The target is an ArsR/SmtB family transcription factor from Alphaproteobacteria.

Target sequence: MSIEDQYDALFKALGHRVRRRLLDLLRSGPQTTGHLCEAMHELDRCTVMQHLRVLERAGLVVVERRGRERWNHFDALPIHDLLYRAVAN

Starting nanobody, numbered sequentially like the target: QVQLVESGGGLVQAGGSLRLSCAASGSTISDNDMGWYRQAPGKQRELVAAILSDGDTGYADSVKGRFTISRDNAKNTVYLQMNSLKPGDTAVYYCNLRIYRGYGLDQYWGQGTQVTVSS

This is the structural model for those sequences.
């Protein structure tokens, strides 16, 4: 995947308010998929999982399996890389 | 006023195909999330397929590989192509439009279209 493809994926992922809210929930620490679904209770689980997959493909969410649970971690590195490119020589 | 009108339902033999359409008025679909839900008698309404404003598509496990959601922004219409239909797909299919405002979510629903799959 080229760097431009990575940037396109990043902008796509950030371009939806549900995904930004999911990242806000993850800012304070990792959360299980079940906890995220409870927080997003107006949406069905499949819709929440669809958004999480978009975030994962963009590198903004990293999944850790702990037993039968999926733990979602916010990884801001793609955002830092974009900002560094924008402001660095 | 937001209105959603489903069409394309009917009776079909198992293994057959149908194409559902949902024409929207009163709001533009291109900036919003849309989905198809279904409800069989005595069951809860369940998500079948969703297409997000960015074009990402998602499907229930029971329909993956058989159903395809798509949209035509020029016609303000979302479609559900249903192939390899099974009797278990028999249900009323509802179109759904989700519009986000502030921190809230408005959902709009069509009247539904009946799909009946005979064995």
């Amino acid at each position: 995947m080229s760097i431009e493809d990575q940037y396109d994926a990043l902008f796509k992922a950030l371009g939806h308010r549900v995904r930004r809210r999911l990242l806000d929930l993850l800012r304070s620490g990792p959360q299980t998929t079940g906890h995220l679904c409870e927080a997003m209770h107006e949406l069905d689980r499949c819709t929440v999982m669809q958004h999480l997959r978009v975030l994962e493909r963009a590198g903004l969410v990293v999944v850790e399996r702990r037993g039968r649970e999926r733990w979602n971690h916010f990884d801001a590195l793609p955002i830092h890389d974009l900002l560094y490119r924008a402001v660095a020589n | 006023q937001v209105q959603l009108v489903e069409s394309g339902g009917g009776l079909v033999q198992a293994g057959g195909s149908l194409r559902l359409s949902c024409a929207a008025s009163g709001s533009t679909i291109s900036d919003n999330d849309m989905g198809w839900y279904r409800q069989a008698p005595g069951k809860q309404r369940e998500l079948v397929a969703a297409i997000l404003s960015d074009g990402d598509t998602g499907y229930a496990d029971s329909v993956k590989g058989r159903f395809t959601i798509s949209r035509d922004n020029a016609k303000n219409t979302v479609y559900l192509q249903m192939n390899s239909l099974k009797p278990g797909d028999t249900a009323v299919y509802y179109c759904n439009l989700r519009i986000y405002r502030g921190y809230g979510l408005d959902q709009y629903w069509g009247q539904g279209t009946q799909v009946t799959v005979s064995s």

None of these binders has been made or tested; their structures and binding effects are all predictions.

Are Asp31 to Asn and Gly58 to Val likely to make the binder stickier toward the target? Yes, likely stickier. In CDR2, Gly58 only grazes the target's Gln50, whereas valine packs against Cys46, Thr47 and Gln50 on a target helix. Nearby, the binder's Asp56 gains a salt bridge to the target's Lys12, while its Leu52 and Asp54 lose some packing. Position 31, in CDR1, makes no steady contact either way, so valine is the likelier cause, though it is not tried alone. This variant becomes the reference, the design to beat.

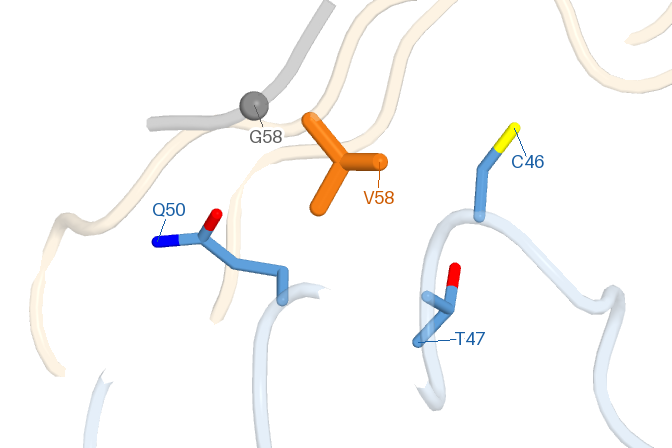
Gly58 to Val, with the old residue gray, the new one orange and the target's Cys46, Thr47 and Gln50 blue. Each close-up shows one of several predicted models, with close polar atoms joined by dashes; the discussion ignores those that don't recur across predictions.

Does the Leu52 to Asp variant outperform the reference in predicted binding? No, it underperforms badly. This CDR2 leucine only brushes the target's Thr47 and His51, yet with aspartate the binder has no reliable placement. Partly burying a charge may be costly here.

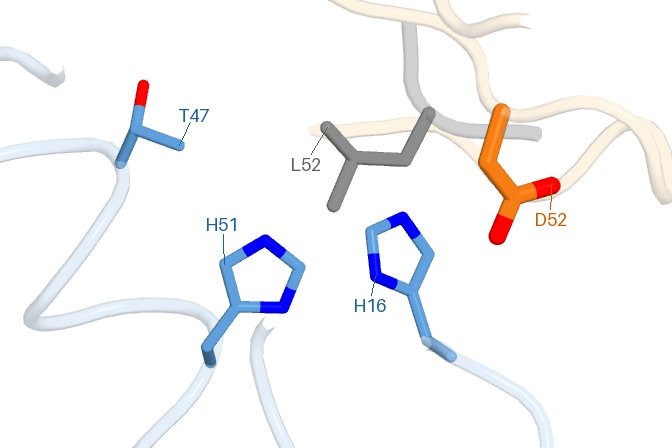
Leu52 to Asp, with the target's His16, Thr47 and His51.

Should we expect tighter or looser binding after Tyr100 to Leu and Gly102 to Lys, both in CDR3? Much looser. Tyr100 lies against the target's His16, Arg17 and Val18, and Gly102 skims Arg17; the variant has no dependable pose. Leucine lacks the broad ring, and lysine brings positive charge near an arginine, so either could be responsible.

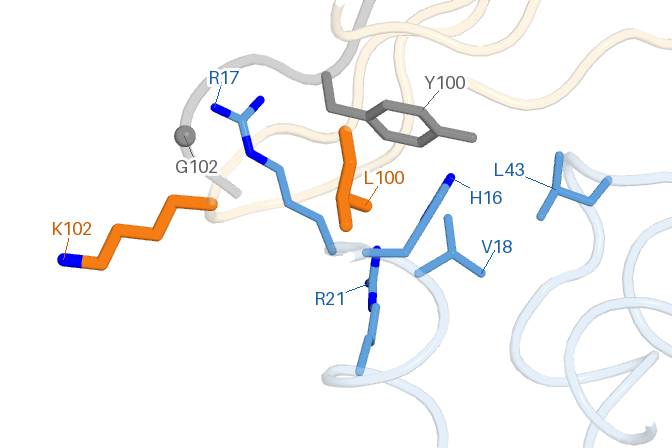
Tyr100 to Leu and Gly102 to Lys, with the target's His16, Arg17, Val18, Arg21 and Leu43.

Is the variant with Asp56 to Asn and Gly102 to Gln predicted to bind worse than the reference? Yes, far worse. Asp56, in CDR2, forms a salt bridge with the target's Lys12 and a hydrogen bond with Gln50. Asparagine lacks the charge for that bridge, and glutamine may crowd the target's Arg17. The variant's placement is uncertain, and the two effects cannot be separated.

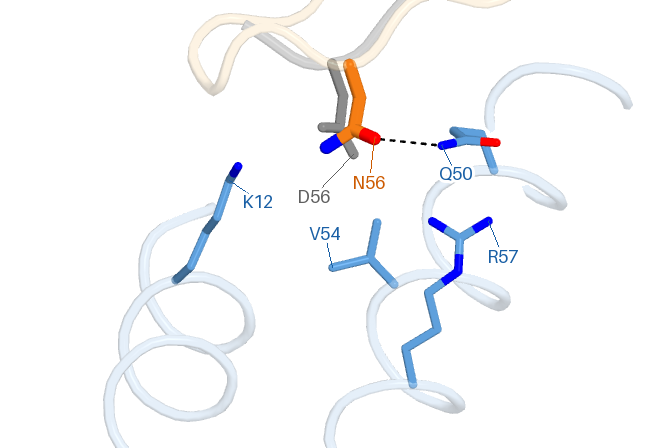
Asp56 to Asn, with the target's Lys12, Gln50, Val54 and Arg57.

What is Tyr100 to His predicted to do to the interaction with the target? It loosens it. Histidine still packs on the target's Arg17 and Val18 but loses His16, which suggests that the smaller ring covers too little of this patch.

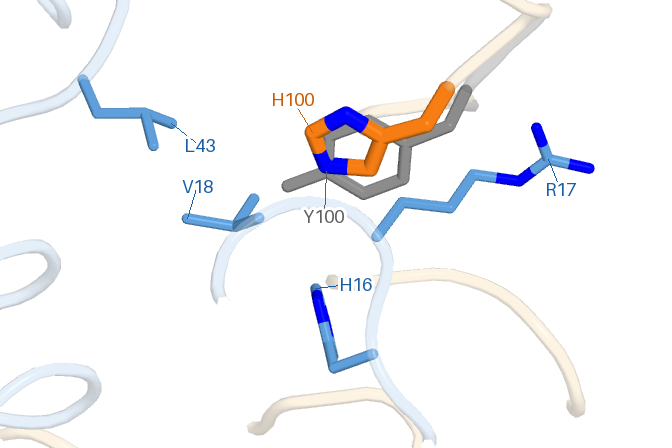
Tyr100 to His, with the target's His16, Arg17, Val18 and Leu43.

Would Asp33 to Val with Tyr100 to Phe be a gain or a loss for predicted binding? A large loss. Asp33, in CDR1, hydrogen-bonds to His16 in a target loop, which a valine side chain cannot do. Phenylalanine keeps the ring at 100 but drops the hydroxyl. No convincing complex emerges, and the pairing leaves open whether phenylalanine alone would be tolerated.

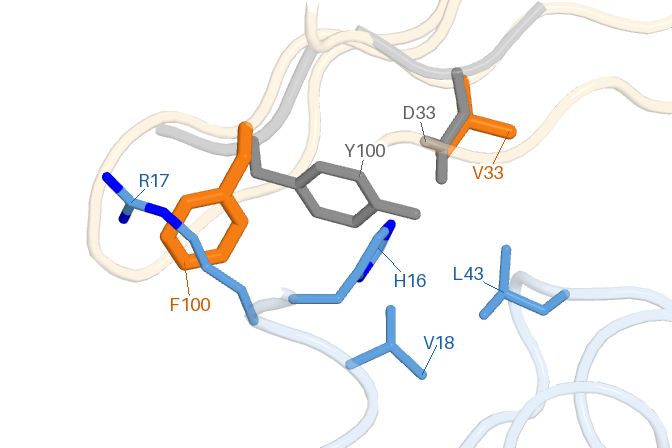
Asp33 to Val and Tyr100 to Phe, laid onto the reference pose, with the target's His16, Arg17, Val18 and Leu43.

Is Asp56 to Thr likely to make the binder stickier? No, likely less sticky. Threonine merely packs against the target's Gln50, giving up both the hydrogen bond to it and the salt bridge to Lys12. The binder's Leu52 gains packing on the target's His51, while its Leu105 leaves the target's Leu43. Packing seems a poor exchange for the acid's polar contacts.

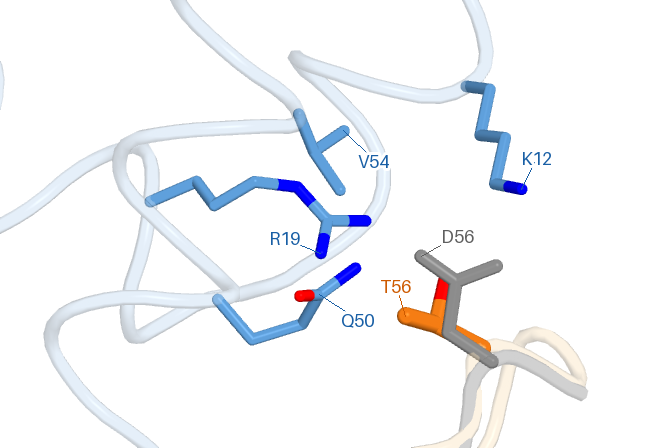
Asp56 to Thr, with the target's Lys12, Arg19, Gln50 and Val54.

Does the Tyr103 to Arg variant outperform the reference in modelled binding? No, they perform about alike. Neither side chain at this CDR3 position holds a steady contact with the target, which probably explains the indifference. The reference keeps its tyrosine.

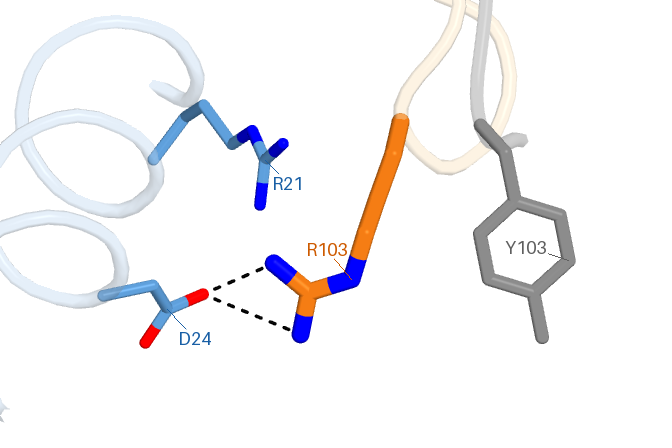
Tyr103 to Arg, with the target's Arg21 and Asp24.

Is binding expected to be tighter or looser after Asp54 to Leu? Far looser. This CDR2 aspartate forms a salt bridge with Arg19 on a target helix. Leucine offers that charge no partner, a plausible reason why the variant cannot be placed with confidence.

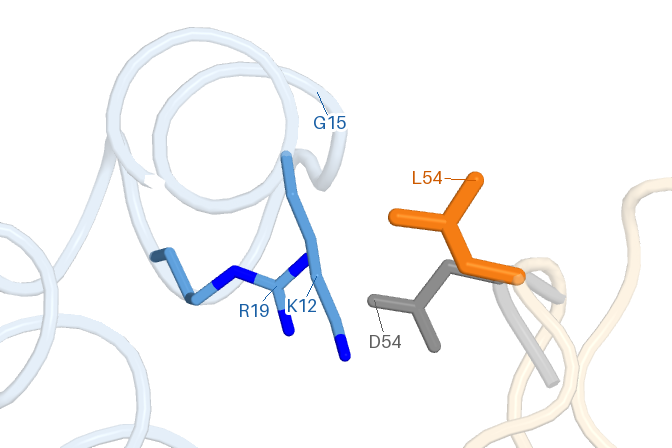
Asp54 to Leu, laid onto the reference pose, with the target's Lys12, Gly15 and Arg19.

Is the Asp56 to Gln variant a worse predicted binder than the reference? Yes, much worse, and its pose is unreliable. Glutamine could in principle hydrogen-bond to the target's Gln50, but cannot replace the salt bridge to Lys12. Lost charge fits every substitution so far at 56, though the contacts do not explain why threonine suffers less.

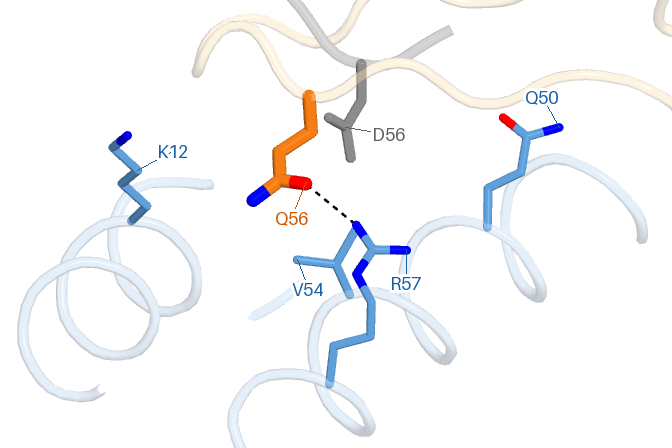
Asp56 to Gln, with the target's Lys12, Gln50, Val54 and Arg57.

What should we expect Asp33 to Asn to do to the interaction? Loosen it greatly. Aspartate hydrogen-bonds to the target's His16, and with asparagine the model finds no settled arrangement. The two are nearly the same shape, so this contact appears to need the charged carboxylate, a stronger hydrogen-bond acceptor than an amide.

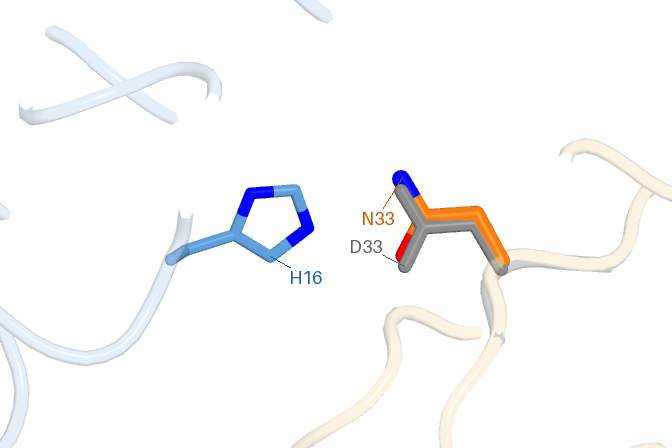
Asp33 to Asn, laid onto the reference pose, with the target's His16.

Would Asp33 to Gly with Leu52 to Phe be a predicted gain or loss? A heavy loss, with no trustworthy pose. Glycine removes the side chain that bonds to the target's His16, and phenylalanine adds bulk beside Thr47 and His51. Losing Asp33 could be enough, so we learn little about the phenylalanine.

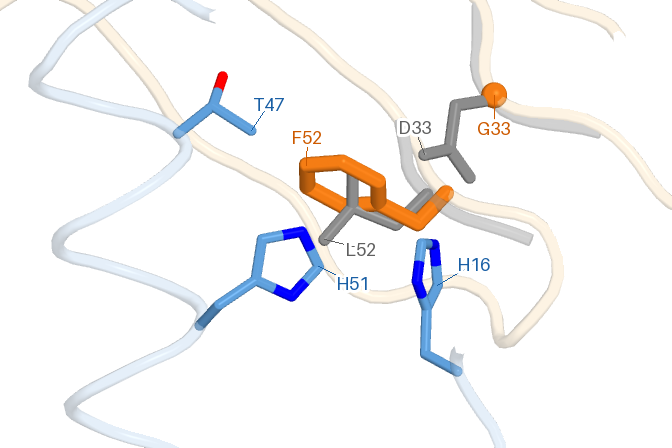
Asp33 to Gly and Leu52 to Phe, laid onto the reference pose, with the target's His16, Thr47 and His51.

Are Asp56 to Glu and Tyr103 to Arg likely to make the binder stickier? Yes, likely stickier. Glutamate keeps the salt bridge to the target's Lys12 and the hydrogen bond to Gln50, adds a bridge to Arg57, and packs on Lys12 and Val54. Arg103 still makes no steady contact and changed little alone, so glutamate probably deserves the credit: its extra carbon seems to let one acid reach two positive partners. Both substitutions enter the new reference.

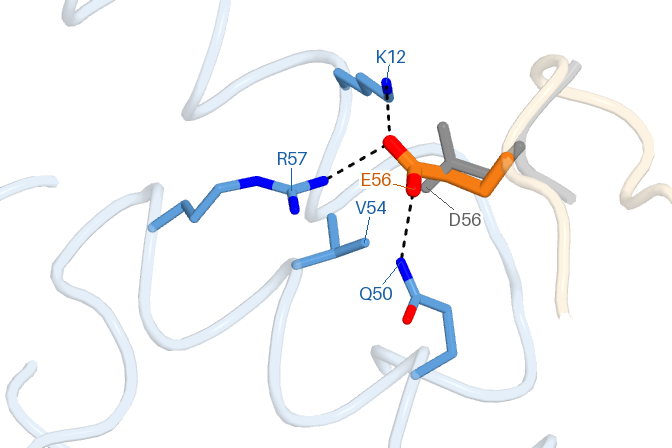
Asp56 to Glu, with the target's Lys12, Gln50, Val54 and Arg57.

Does the variant with Leu52 to Phe and Asp54 to Tyr outperform this reference in predicted binding? No, it falls far short. Asp54 now packs on the target's Lys12 besides bridging to Arg19, while Leu52 lightly touches Thr47 and His51. With two rings in their place, the binder's position is in doubt. The missing acid could explain this, and crowding may add to it.

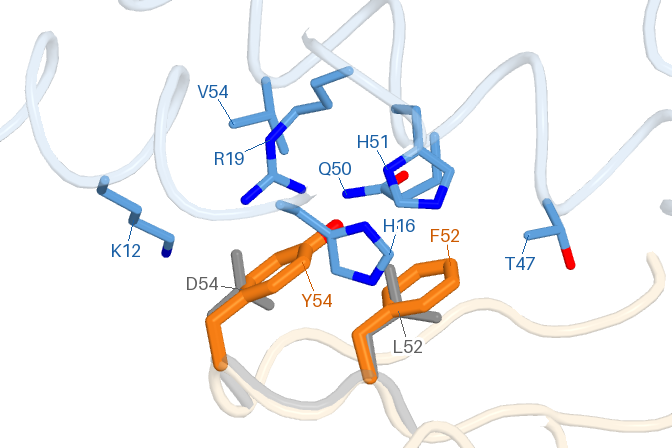
Leu52 to Phe and Asp54 to Tyr, with the target's Lys12, His16, Arg19, Thr47, Gln50, His51 and Val54.

Is modelled binding tighter or looser after Asp54 to Gly and Arg98 to Pro? Much looser. Glycine loses the bridge to the target's Arg19 and scarcely reaches Lys12. In CDR3, proline gives up arginine's packing on the target's Leu43 and its salt bridge to Asp44. The binder's Tyr37 and Glu56 also lose hydrogen bonds, to the target's Asp44 and Gln50 respectively. Some new CDR2 packing apparently cannot compensate, and either substitution may be to blame.

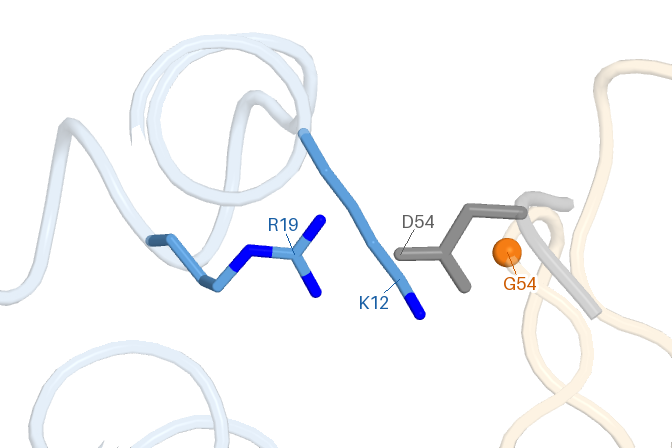
Asp54 to Gly, with the target's Lys12 and Arg19.

Is the Arg98 to Lys variant expected to bind worse than the reference? No, better. Lysine keeps the packing on the target's Leu43 but loses the salt bridge to Asp44, and the binder's Gln107 loses a hydrogen bond to the backbone of the target's Glu42. In return, the binder's framework Tyr37 packs on Asp44, and its Leu52 on the target's His51. Perhaps the slimmer side chain lets the surfaces settle together, though the contacts alone do not explain the gain. This variant becomes the reference.

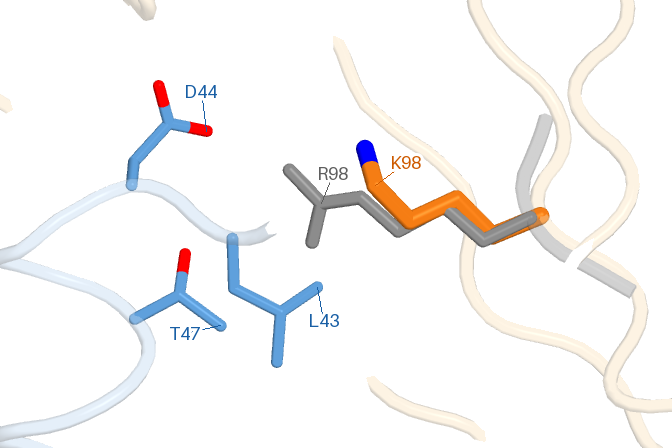
Arg98 to Lys, with the target's Leu43, Asp44 and Thr47.

What are Asp54 to Glu and Tyr100 to Asp predicted to do to the interaction? They loosen it sharply. Glu54 retains the contacts with the target's Lys12 and Arg19. Asp100 gains salt bridges to the target's Arg17 and Arg21, plus a backbone hydrogen bond to Arg17, but no longer packs on His16 or Val18. Exposed salt bridges may be worth less than the ring's coverage, although a cost from Glu54 cannot be excluded.

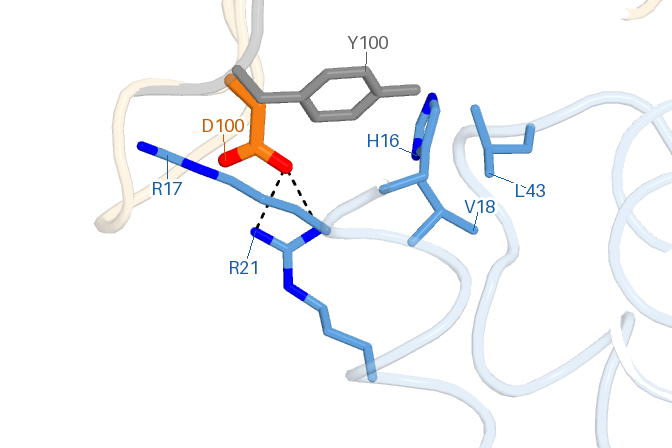
Tyr100 to Asp, with the target's His16, Arg17, Val18, Arg21 and Leu43.

The best design overall carries Asp31 to Asn, Asp56 to Glu, Gly58 to Val, Arg98 to Lys and Tyr103 to Arg. It is predicted to bind far better than the starting nanobody, with a confidently modelled interface.

Its sequence: QVQLVESGGGLVQAGGSLRLSCAASGSTISNNDMGWYRQAPGKQRELVAAILSDGETVYADSVKGRFTISRDNAKNTVYLQMNSLKPGDTAVYYCNLKIYRGRGLDQYWGQGTQVTVSS

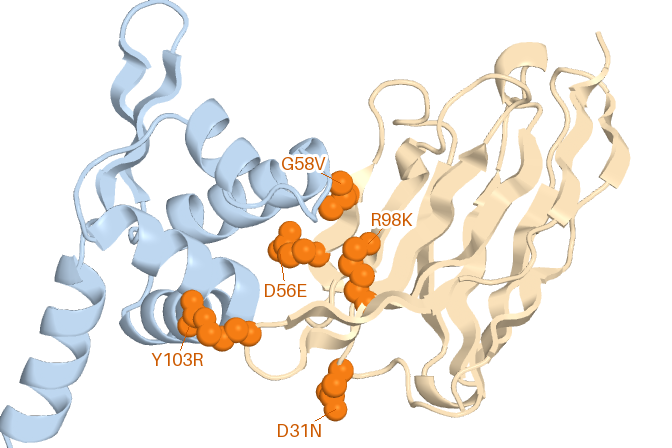
The final complex, with the target pale blue, the binder pale orange and the side chains that differ from the start as orange spheres.

So what does this target want from a binder? The predictions favor three acids: Asp33 for the target's His16, Asp54 for Arg19, and Glu56 spanning Lys12 and Arg57 while bonding to Gln50. They favor tyrosine's broad ring at 100, across the target's His16, Arg17 and Val18, and modest hydrophobic side chains, Leu52 and Val58, along the helical stretch from Cys46 to His51. At the target's Leu43 and Asp44 loop, they prefer Lys98 to arginine, alongside the framework's Tyr37 and Leu47. Gly102, whose backbone bonds to the target's Arg17, seems safest left alone, though it is only ever changed in combination, while positions 31 and 103 make no steady contact.

The predictions argue against neutralizing any of the three acids, even with a similar amide, against putting an acid at 52, and against shrinking the ring at 100 or trading it for salt bridges.